Designing a minibinder against a nitroreductase domain-containing protein

The target is a nitroreductase domain-containing protein from the Nitrospinae/Tectomicrobia group.

Target sequence: MNKQTFNENLGNFGLADALIQRRSIRIFKKSPVPKESVDTAIHAALLAPSPHGTFPWRFCVINKKKSKTKLGKSMGEKFLEDMKTEGISMKIRENRYQKSLLIIQNSPLIILVSLDYSGLDSYKEKNKQDNENMMAEHSLGAALQNLMIALAAQGIGSVWRCAPLFCPEIARDALNLPKKWIPRAMILAGFPKKKPTEKKSIKPRVLTR

Starting binder: SEEEYEEEVNKMLKRLKKLIDDKGADEDEVLSEAVAVYNAIEDYFEEDDEDYDILFEKFLDELVKFFDED

Co-folded model of the target and the binder:
């Protein structure tokens, strides 16, 4: 996406307004998110800092109901098994499963975001390799926040769901993703069904030196 | 018939609305009814049906009350 198109798509929406309006929104109108809006948000994500300029982020855009259901059920069934093994009651684990599945099935758009670690610097020393992988994870957070801010600037709500972190192979296989794509996050997005309420202030924890 | 299905789903939506509006309602009871409404809409109607869109929007109006924001 070229610079002029990117600017036009975001318009004159103020940075402060985009930051304030980025809220975790889980219930959306049925209206589809326009492809141009998705492309604009992904372009914003690509502007985030990356380890050594490697750009390890991989995006899977999911619009089809069948794909959303397959992803939600595959991950949810794994979590039911895990919770059962952990001794969580059937009532609680079924509640969590159904809540998650409803949110996923009712989202007009899902963006499953993966990391491809193969392009990162390779180190024989484990500590250096762990730090390199952590830098990729930090960069994922930066990219996803840019993505969600750019969605908010276009009036599109979203929520970041961490479920793929706990079952990356299941999420990858549910969508037939490349083997090197390791799912890390799921962004649910759509036009908000209801305007979010005002967020409570939080007290900053700051020391000056 | 489609009219009978629409009437059935609207009755289920009224039950869901009542459960959600009741501040003391059991969360499992609300969720069970919400799942039942979702499944009925999906089983009874095709996605290109006007009744599907109408009933689904009513469902989403109730569902948004149940889920917390950030």
């Amino acid at each position: 996406m070229n610079k002029q198109t990117f600017n036009e798509n975001l318009g004159n929406f103020g940075l402060a307004d985009a930051l304030i309006q980025r809220r975790s929104i889980r219930i959306f109108k049925k209206s589809p998110v326009p492809k141009e809006s998705v492309d604009t948000a992904i372009h914003a994500a690509l502007l985030a800092p990356s380890p050594h300029g490697t750009f390890p982020w991989r995006f899977c855009v999911i619009n089809k109901k069948k794909s959303k259901t397959k992803l939600g059920k595959s991950m949810g069934e794994k979590f039911l098994e895990d919770m059962k093994t952990e001794g969580i009651s059937m009532k609680i684990r079924e509640n969590r499963y159904q809540k998650s599945l409803l949110i996923i099935q009712n989202s007009p758009l899902i963006i499953l975001v993966s990391l491809d670690y193969s392009g990162l610097d390779s180190y024989k020393e484990k500590n250096k390799q762990d730090n390199e992988n952590m830098m990729a994870e930090h960069s994922l957070g930066a990219a996803l926040q840019n993505l969600m801010i750019a969605l908010a600037a276009q009036g599109i709500g979203s929520v970041w769901r961490c479920a793929p972190l706990f079952c990356p192979e299941i999420a990858r296989d549910a969508l037939n993703l490349p083997k090197k794509w390791i799912p890390r996050a799921m962004i649910l997005a759509g036009f908000p069904k209801k305007k979010p309420t005002e967020k409570k202030s939080i007290k900053p924890r700051v020391l000056t030196r | 018939s489609e009219e009978e299905y629409e009437e059935e789903v609207n009755k289920m939506l009224k039950r869901l609305k009542k459960l959600i509006d009741d501040k003391g309602a059991d969360e499992d009871e609300v969720l069970s009814e919400a799942v039942a409404v979702y499944n009925a809409i999906e089983d009874y109607f095709e996605e290109d049906d006007e009744d599907y869109d109408i009933l689904f929007e009513k469902f989403l109006d109730e569902l948004v009350k149940f889920f917390d924001e950030d």

Every structure here, and every verdict on whether binding rises, falls or holds, is computed rather than measured.

1. The first mutant, D26E/E47M/E69Q/D70S, changes binder loop residues. On the target, D26 grazes K91, E47 forms a salt bridge with K65, E69 meets P196 and T197, and D70 engages R22, R23 and S24. Where does it stand against the starting design? Result: behind in predicted binding, so it is dropped. It has no reliable placement, perhaps because it loses acids that face basic target residues.

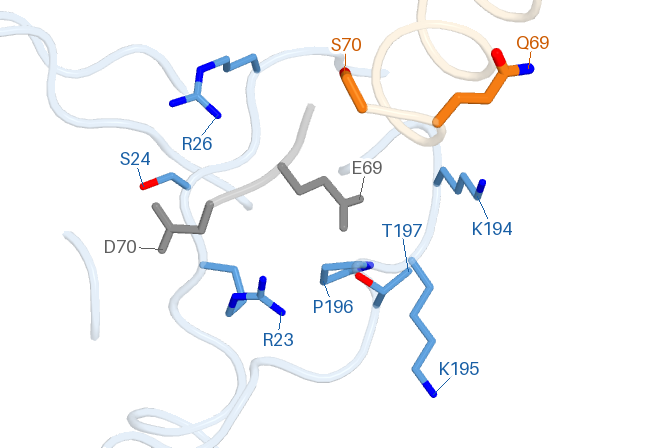
D70S and E69Q laid onto the earlier pose near target R23, S24, P196 and T197, with old side chains gray, new ones orange and target residues blue. Each close-up shows one of several predicted models, with close polar atoms joined by dashes; the text goes by what most predictions agree on, which may be fewer bonds.

2. In binder helix 3, E57 pairs with the target's K193 and L60 rests against it. Is E57Y/L60M harmful or helpful? Result: harmful, by prediction, and discarded. The model cannot dock it convincingly. Tyrosine cannot replace the salt bridge, though methionine may share the blame.

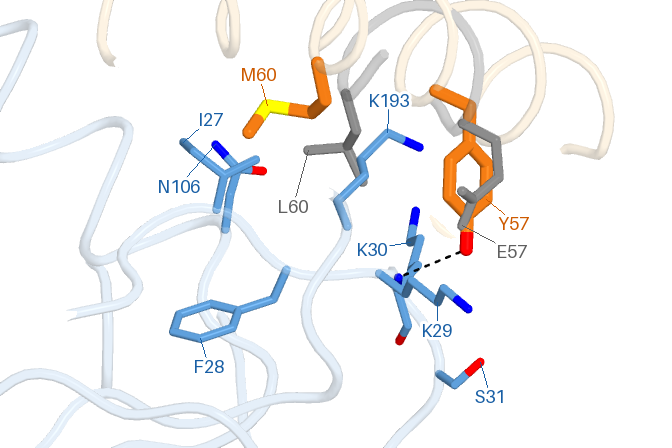
L60M and E57Y near target K29, K30, N106 and K193.

3. D28, in binder helix 2, forms a salt bridge with the target's K91 and a hydrogen bond with N95. True or false: D28S would favor binding. Result: true, with a large predicted gain, making this the best design so far. Serine keeps the N95 bond, binder E27 adds another, and binder V35 replaces Y38 against target L102. The contacts hardly explain so large a gain; removing an acid beside binder D26 and E27 may relieve crowded charge.

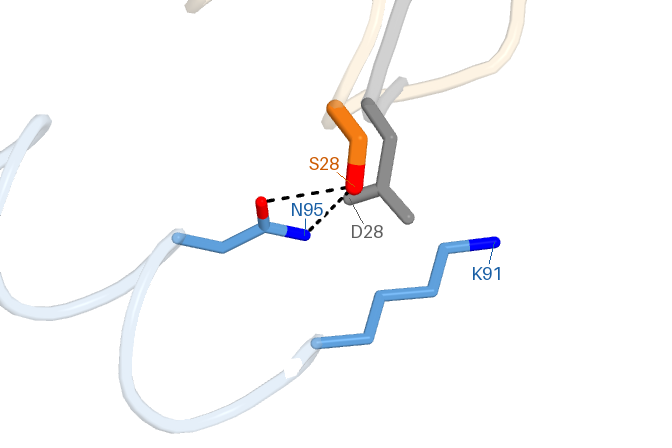
D28S beside target K91 and N95.

4. Y38, in binder helix 2, lies against the target's Q105 and N106. Claim: Y38T binds better than the best design so far. Agree or disagree? Result: disagree; it is predicted to bind worse and is dropped. Threonine only brushes target K65 and L102, while binder V35 loses Q98 and L102 and binder E47 loses its K65 salt bridge. A short side chain probably cannot span this gap.

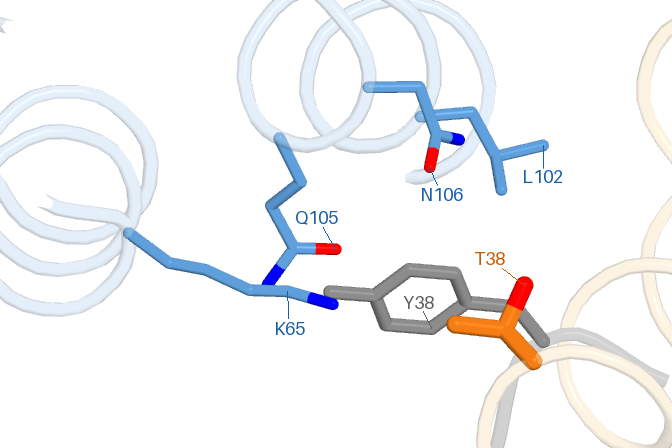
Y38T with target K65, L102, Q105 and N106.

5. Binder D61, in helix 3, pairs with target K193, and the terminal D70 pairs with target R23 and hydrogen-bonds to S24. Where does D61Q/D70T stand? Result: behind the best design so far in predicted binding, and not kept. Q61 still touches K193, but T70 finds no lasting partner and binder F66 leaves target K99. Losing both salt bridges is the likely cost.

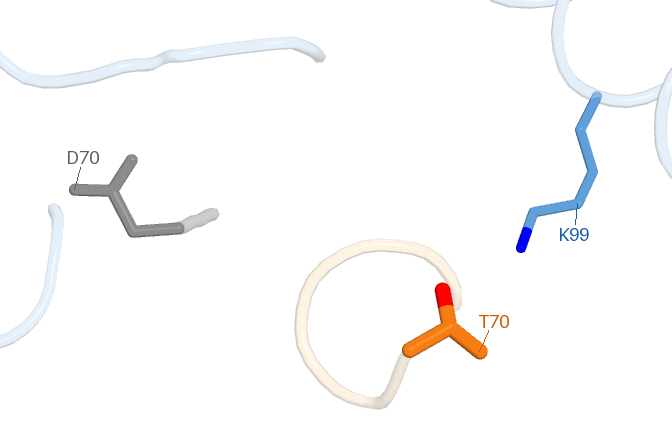
D70T, with the old binder laid onto the new pose and target K99 drawn.

6. Binder E42, in helix 2, pairs with target K65. In helix 3, L60 touches target N106 and K193 and D61 pairs with K193, while the tail's E69 meets target P196 and T197. Is E42I/L60V/D61N/E69D harmful or helpful? Result: very harmful in the prediction, and rejected. No dependable complex emerges. Neutralizing acids and shortening the leucine could each contribute.

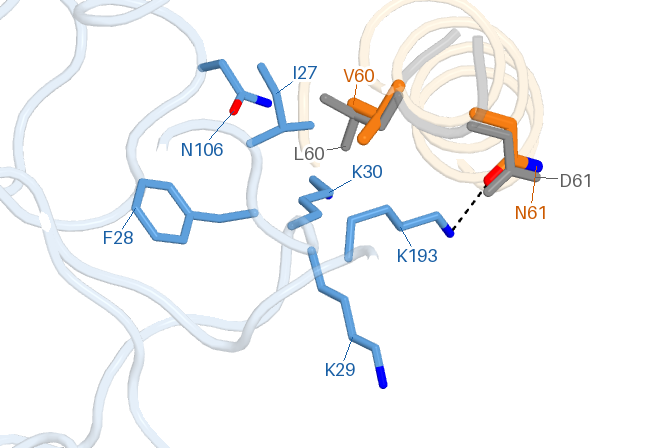
L60V and D61N near target I27, K30, N106 and K193.

7. In binder helix 2, S28 hydrogen-bonds to target N95 and E42 pairs with target K65. True or false: S28N/E42W would favor binding. Result: false; it is expected to disfavor binding strongly, so S28 and E42 stay. The docking is uncertain. Bulky, uncharged tryptophan may suit K65 poorly, but its effect cannot be separated from asparagine's.

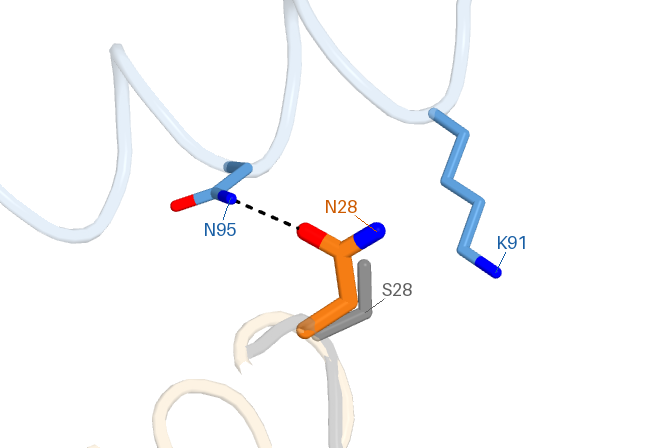
S28N beside target K91 and N95.

8. Also in binder helix 2, L31 nestles against target N95 and K99, and A34 just reaches target L102. Claim: L31D/A34L is the better binder. Agree or disagree? Result: disagree; predicted binding is far worse, and the mutant is abandoned. With no trustworthy structure, we can only suspect that aspartate spoils a hydrophobic contact or that leucine crowds position 34.

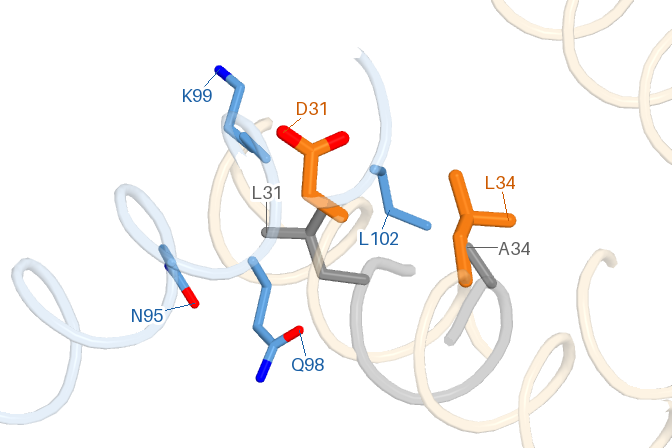
L31D and A34L laid onto the earlier pose, facing target N95, Q98, K99 and L102.

9. L31Q/E47H/F56Q/E69T alters the binder's L31 contact with target N95 and K99, its E47 salt bridge with K65, and its E69 contact with P196 and T197. It also replaces helix 3's F56, which leans on target K30 and N106. Where does it stand? Result: far behind in the prediction, and dropped. Its position on the target is unresolved, plausibly because hydrophobic contacts and a charge pair go together.

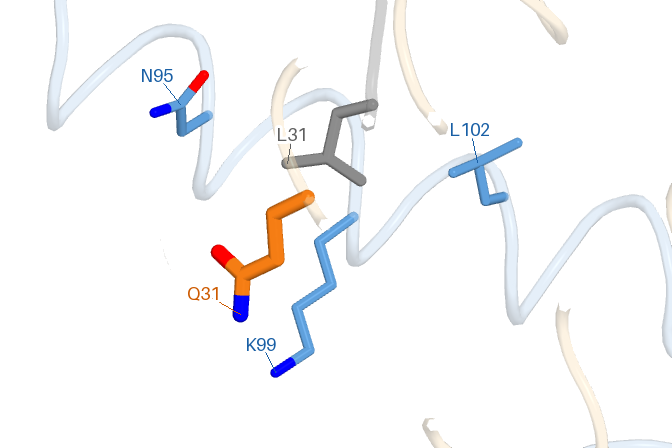
L31Q facing target N95, K99 and L102.

10. Consider aromatic rings in binder helix 2, replacing L31 against target N95 and K99, and E42 against target K65. Is L31F/E42Y harmful or helpful? Result: predicted to be very harmful, and not retained. Again no binding mode is credible. Phenylalanine preserves hydrophobicity, so its shape or the loss of E42's charge may be responsible.

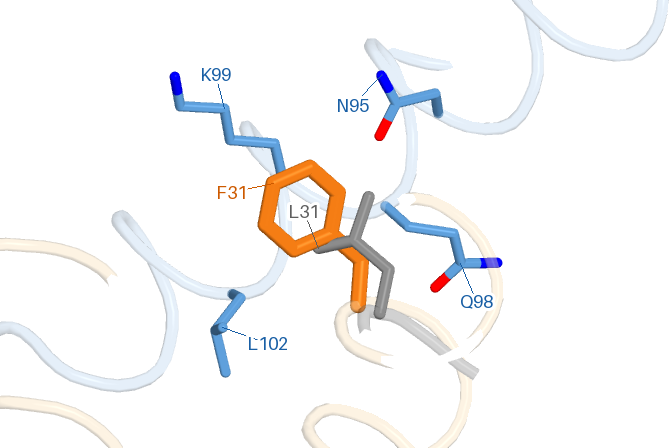
L31F facing target N95, Q98, K99 and L102.

11. Binder D26 now pairs with target K91, as E42 does with K65. Binder F56 touches target K30 and N106, and E69 touches P196 and T197. True or false: D26S/E42A/F56D/E69A would favor binding. Result: false; computed binding falls sharply, and the mutant is set aside. The model finds no convincing fit. Lost salt bridges at both lysines are a plausible cause, though nothing isolates them.

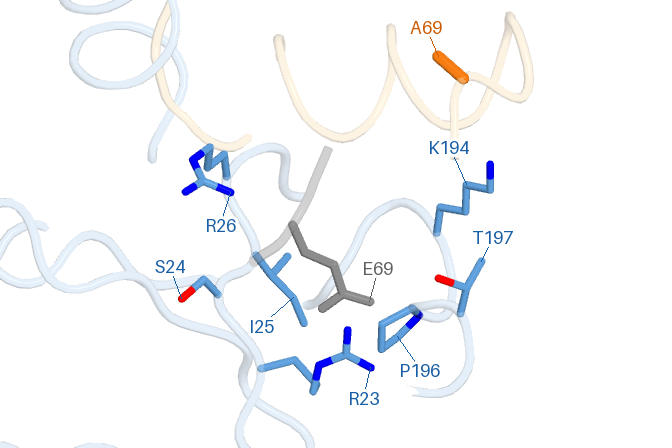
E69A laid onto the earlier pose near target R26, K194, P196 and T197.

12. In binder helix 3, F56 lies against target K30 and N106, and L63 against target I27. Claim: F56K/L63F is the better binder. Agree or disagree? Result: agree; it is predicted to bind better and becomes the best design so far. K56 keeps the K30 contact and hydrogen-bonds to N106, while F63 spans I27 and L102. Binder Y38 regains target L102, and binder D53 and L60 reach K30. Either the polar tip or the broader hydrophobic cover could account for the gain.

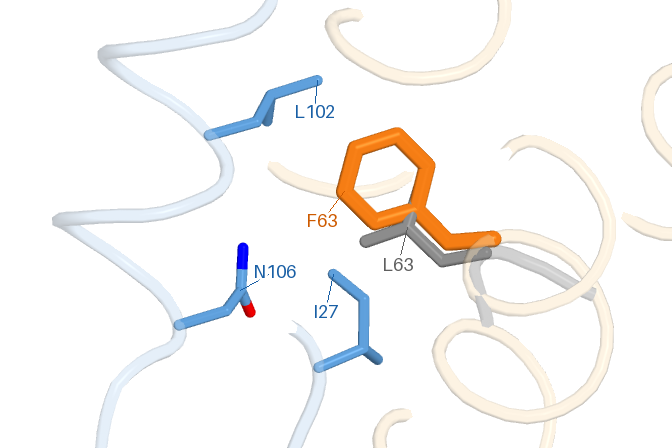
L63F with target I27, L102 and N106.

13. Binder F63 touches target I27 and L102, while the tail's E69 now only skims target T197. Where does F63I/E69N stand? Result: ahead in predicted binding, so it is the best design so far. I63 keeps I27 and cedes L102 to binder F67, while N69 lightly touches target K194. Binder D68 gains target I25 and a bond to R26's backbone. The tail may seat better, although neither new side chain adds much directly.

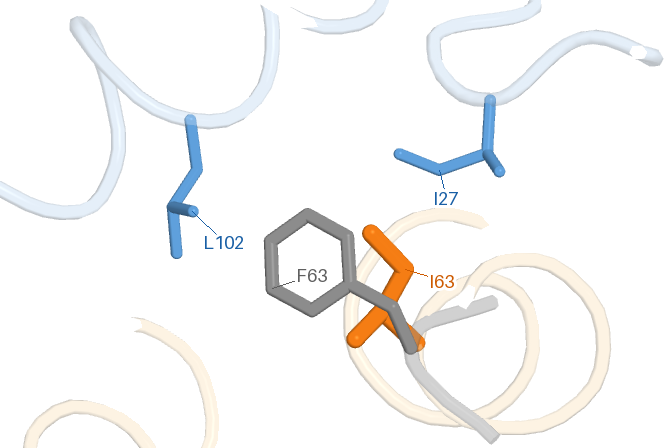
F63I with target I27 and L102.

14. Binder Y38 touches target L102, Q105 and N106, and E57 bonds to target K193 and K30's backbone. In the binder's tail, F67 covers target I27, K99, L102 and I103, and N69 grazes K194. Is Y38H/E57D/F67I/N69Q harmful or helpful? Result: helpful, by prediction, and carried forward as the best design so far. H38 hydrogen-bonds to Q105 and N106, D57 keeps the K193 salt bridge, and I67 trades L102 for target R26. Q69 bonds to the backbone of R26 and I27, while binder D68 now holds R26 through its own backbone. Binder Y52 also bonds to target K65. Added hydrogen bonds probably help, but no single mutation can take the credit.

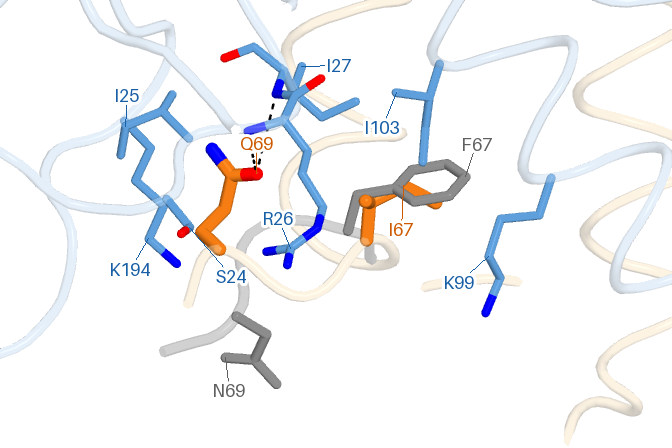
F67I and N69Q among target R26, I27, K99 and I103.

15. Binder A34, in helix 2, has only slight contact with target L102, while D70 pairs with target R23 and hydrogen-bonds to S24. True or false: A34Y/D70N would favor binding. Result: false; predicted binding is much weaker, and both are dropped. The complex cannot be placed with confidence. Tyrosine may not fit, or the tail may miss its acidic side chain.

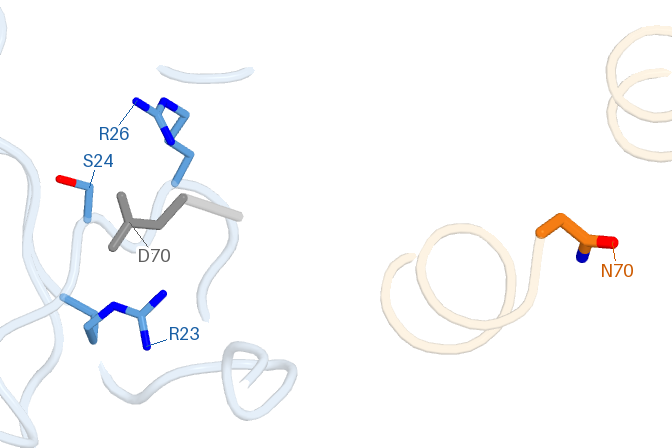
D70N laid onto the earlier pose beside target R23, S24 and R26.

16. Binder L60, in helix 3, sits among target K29, K30, N106 and K193. Claim: L60W is the better binder. Agree or disagree? Result: disagree; it is predicted to bind far worse, so leucine stays. Tryptophan reaches target I27 and bonds to F28's backbone, but leaves K29 and K30. Binder K56, D61 and I63 lose their packing against K30, K193 and I27, respectively. The large ring seems to displace its neighbors.

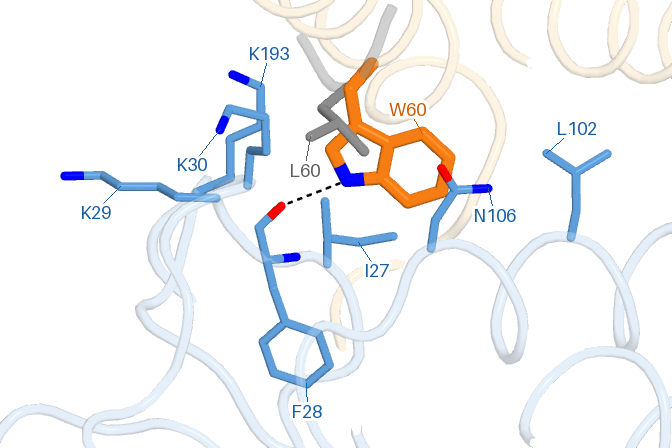
L60W among target I27, F28, K29, K30, N106 and K193.

17. Binder L31 rests against target N95 and K99, and I67 against target R26, I27, K99 and I103. Where does L31H/I67F stand? Result: far behind the best design so far in predicted binding, and rejected. The binder docks differently, with H31 near target E77, L80, E94 and Y97, and F67 on M90, K91, E94 and N95. Since earlier designs accommodated F67, suspicion falls mainly on histidine.

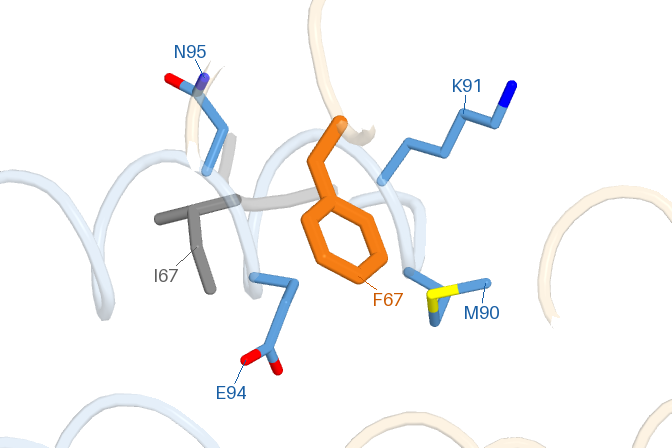
I67F, with the old binder laid onto the new pose, near target M90, K91, E94 and N95.

The overall best is mutant 14, which carries D28S/Y38H/F56K/E57D/L63I/F67I/E69Q and is predicted to bind far better than the starting design.

Final binder: SEEEYEEEVNKMLKRLKKLIDDKGADESEVLSEAVAVHNAIEDYFEEDDEDYDILKDKFLDEIVKFIDQD

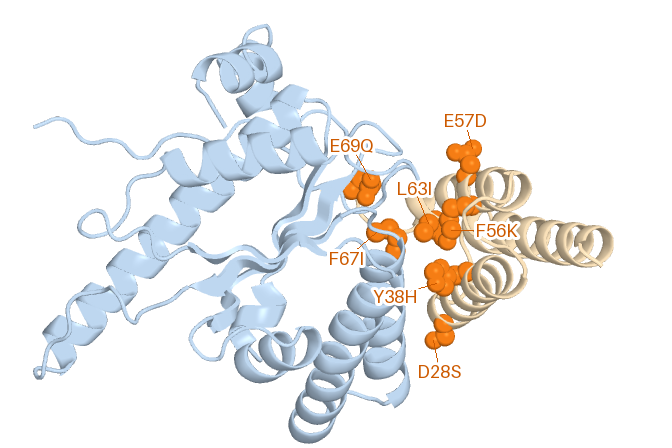
The final complex, target pale blue and binder pale orange, with side chains that differ from the start as orange spheres.

What does this target want? The predictions favor a hydrophobic center of moderate bulk: binder L31 against target N95 and K99, L60 between K30 and K193, and I63, V64 and I67 around I27. Around it they favor acids, with binder D26 facing target K91, E27 facing K99, E42 and E47 facing K65, D57 and D61 facing K193, and D70 facing R23. Not every salt bridge is worth keeping, since the one large gain comes from serine at binder position 28. The best design also places hydrogen-bonding side chains at binder H38 and K56, toward target N106, and at Q69, toward the backbone of R26 and I27.

The predictions argue most directly against threonine at binder position 38 and tryptophan at 60. Replacing L31, enlarging A34, or removing the acid from E42 or D70 also fares badly each time, though always alongside other mutations.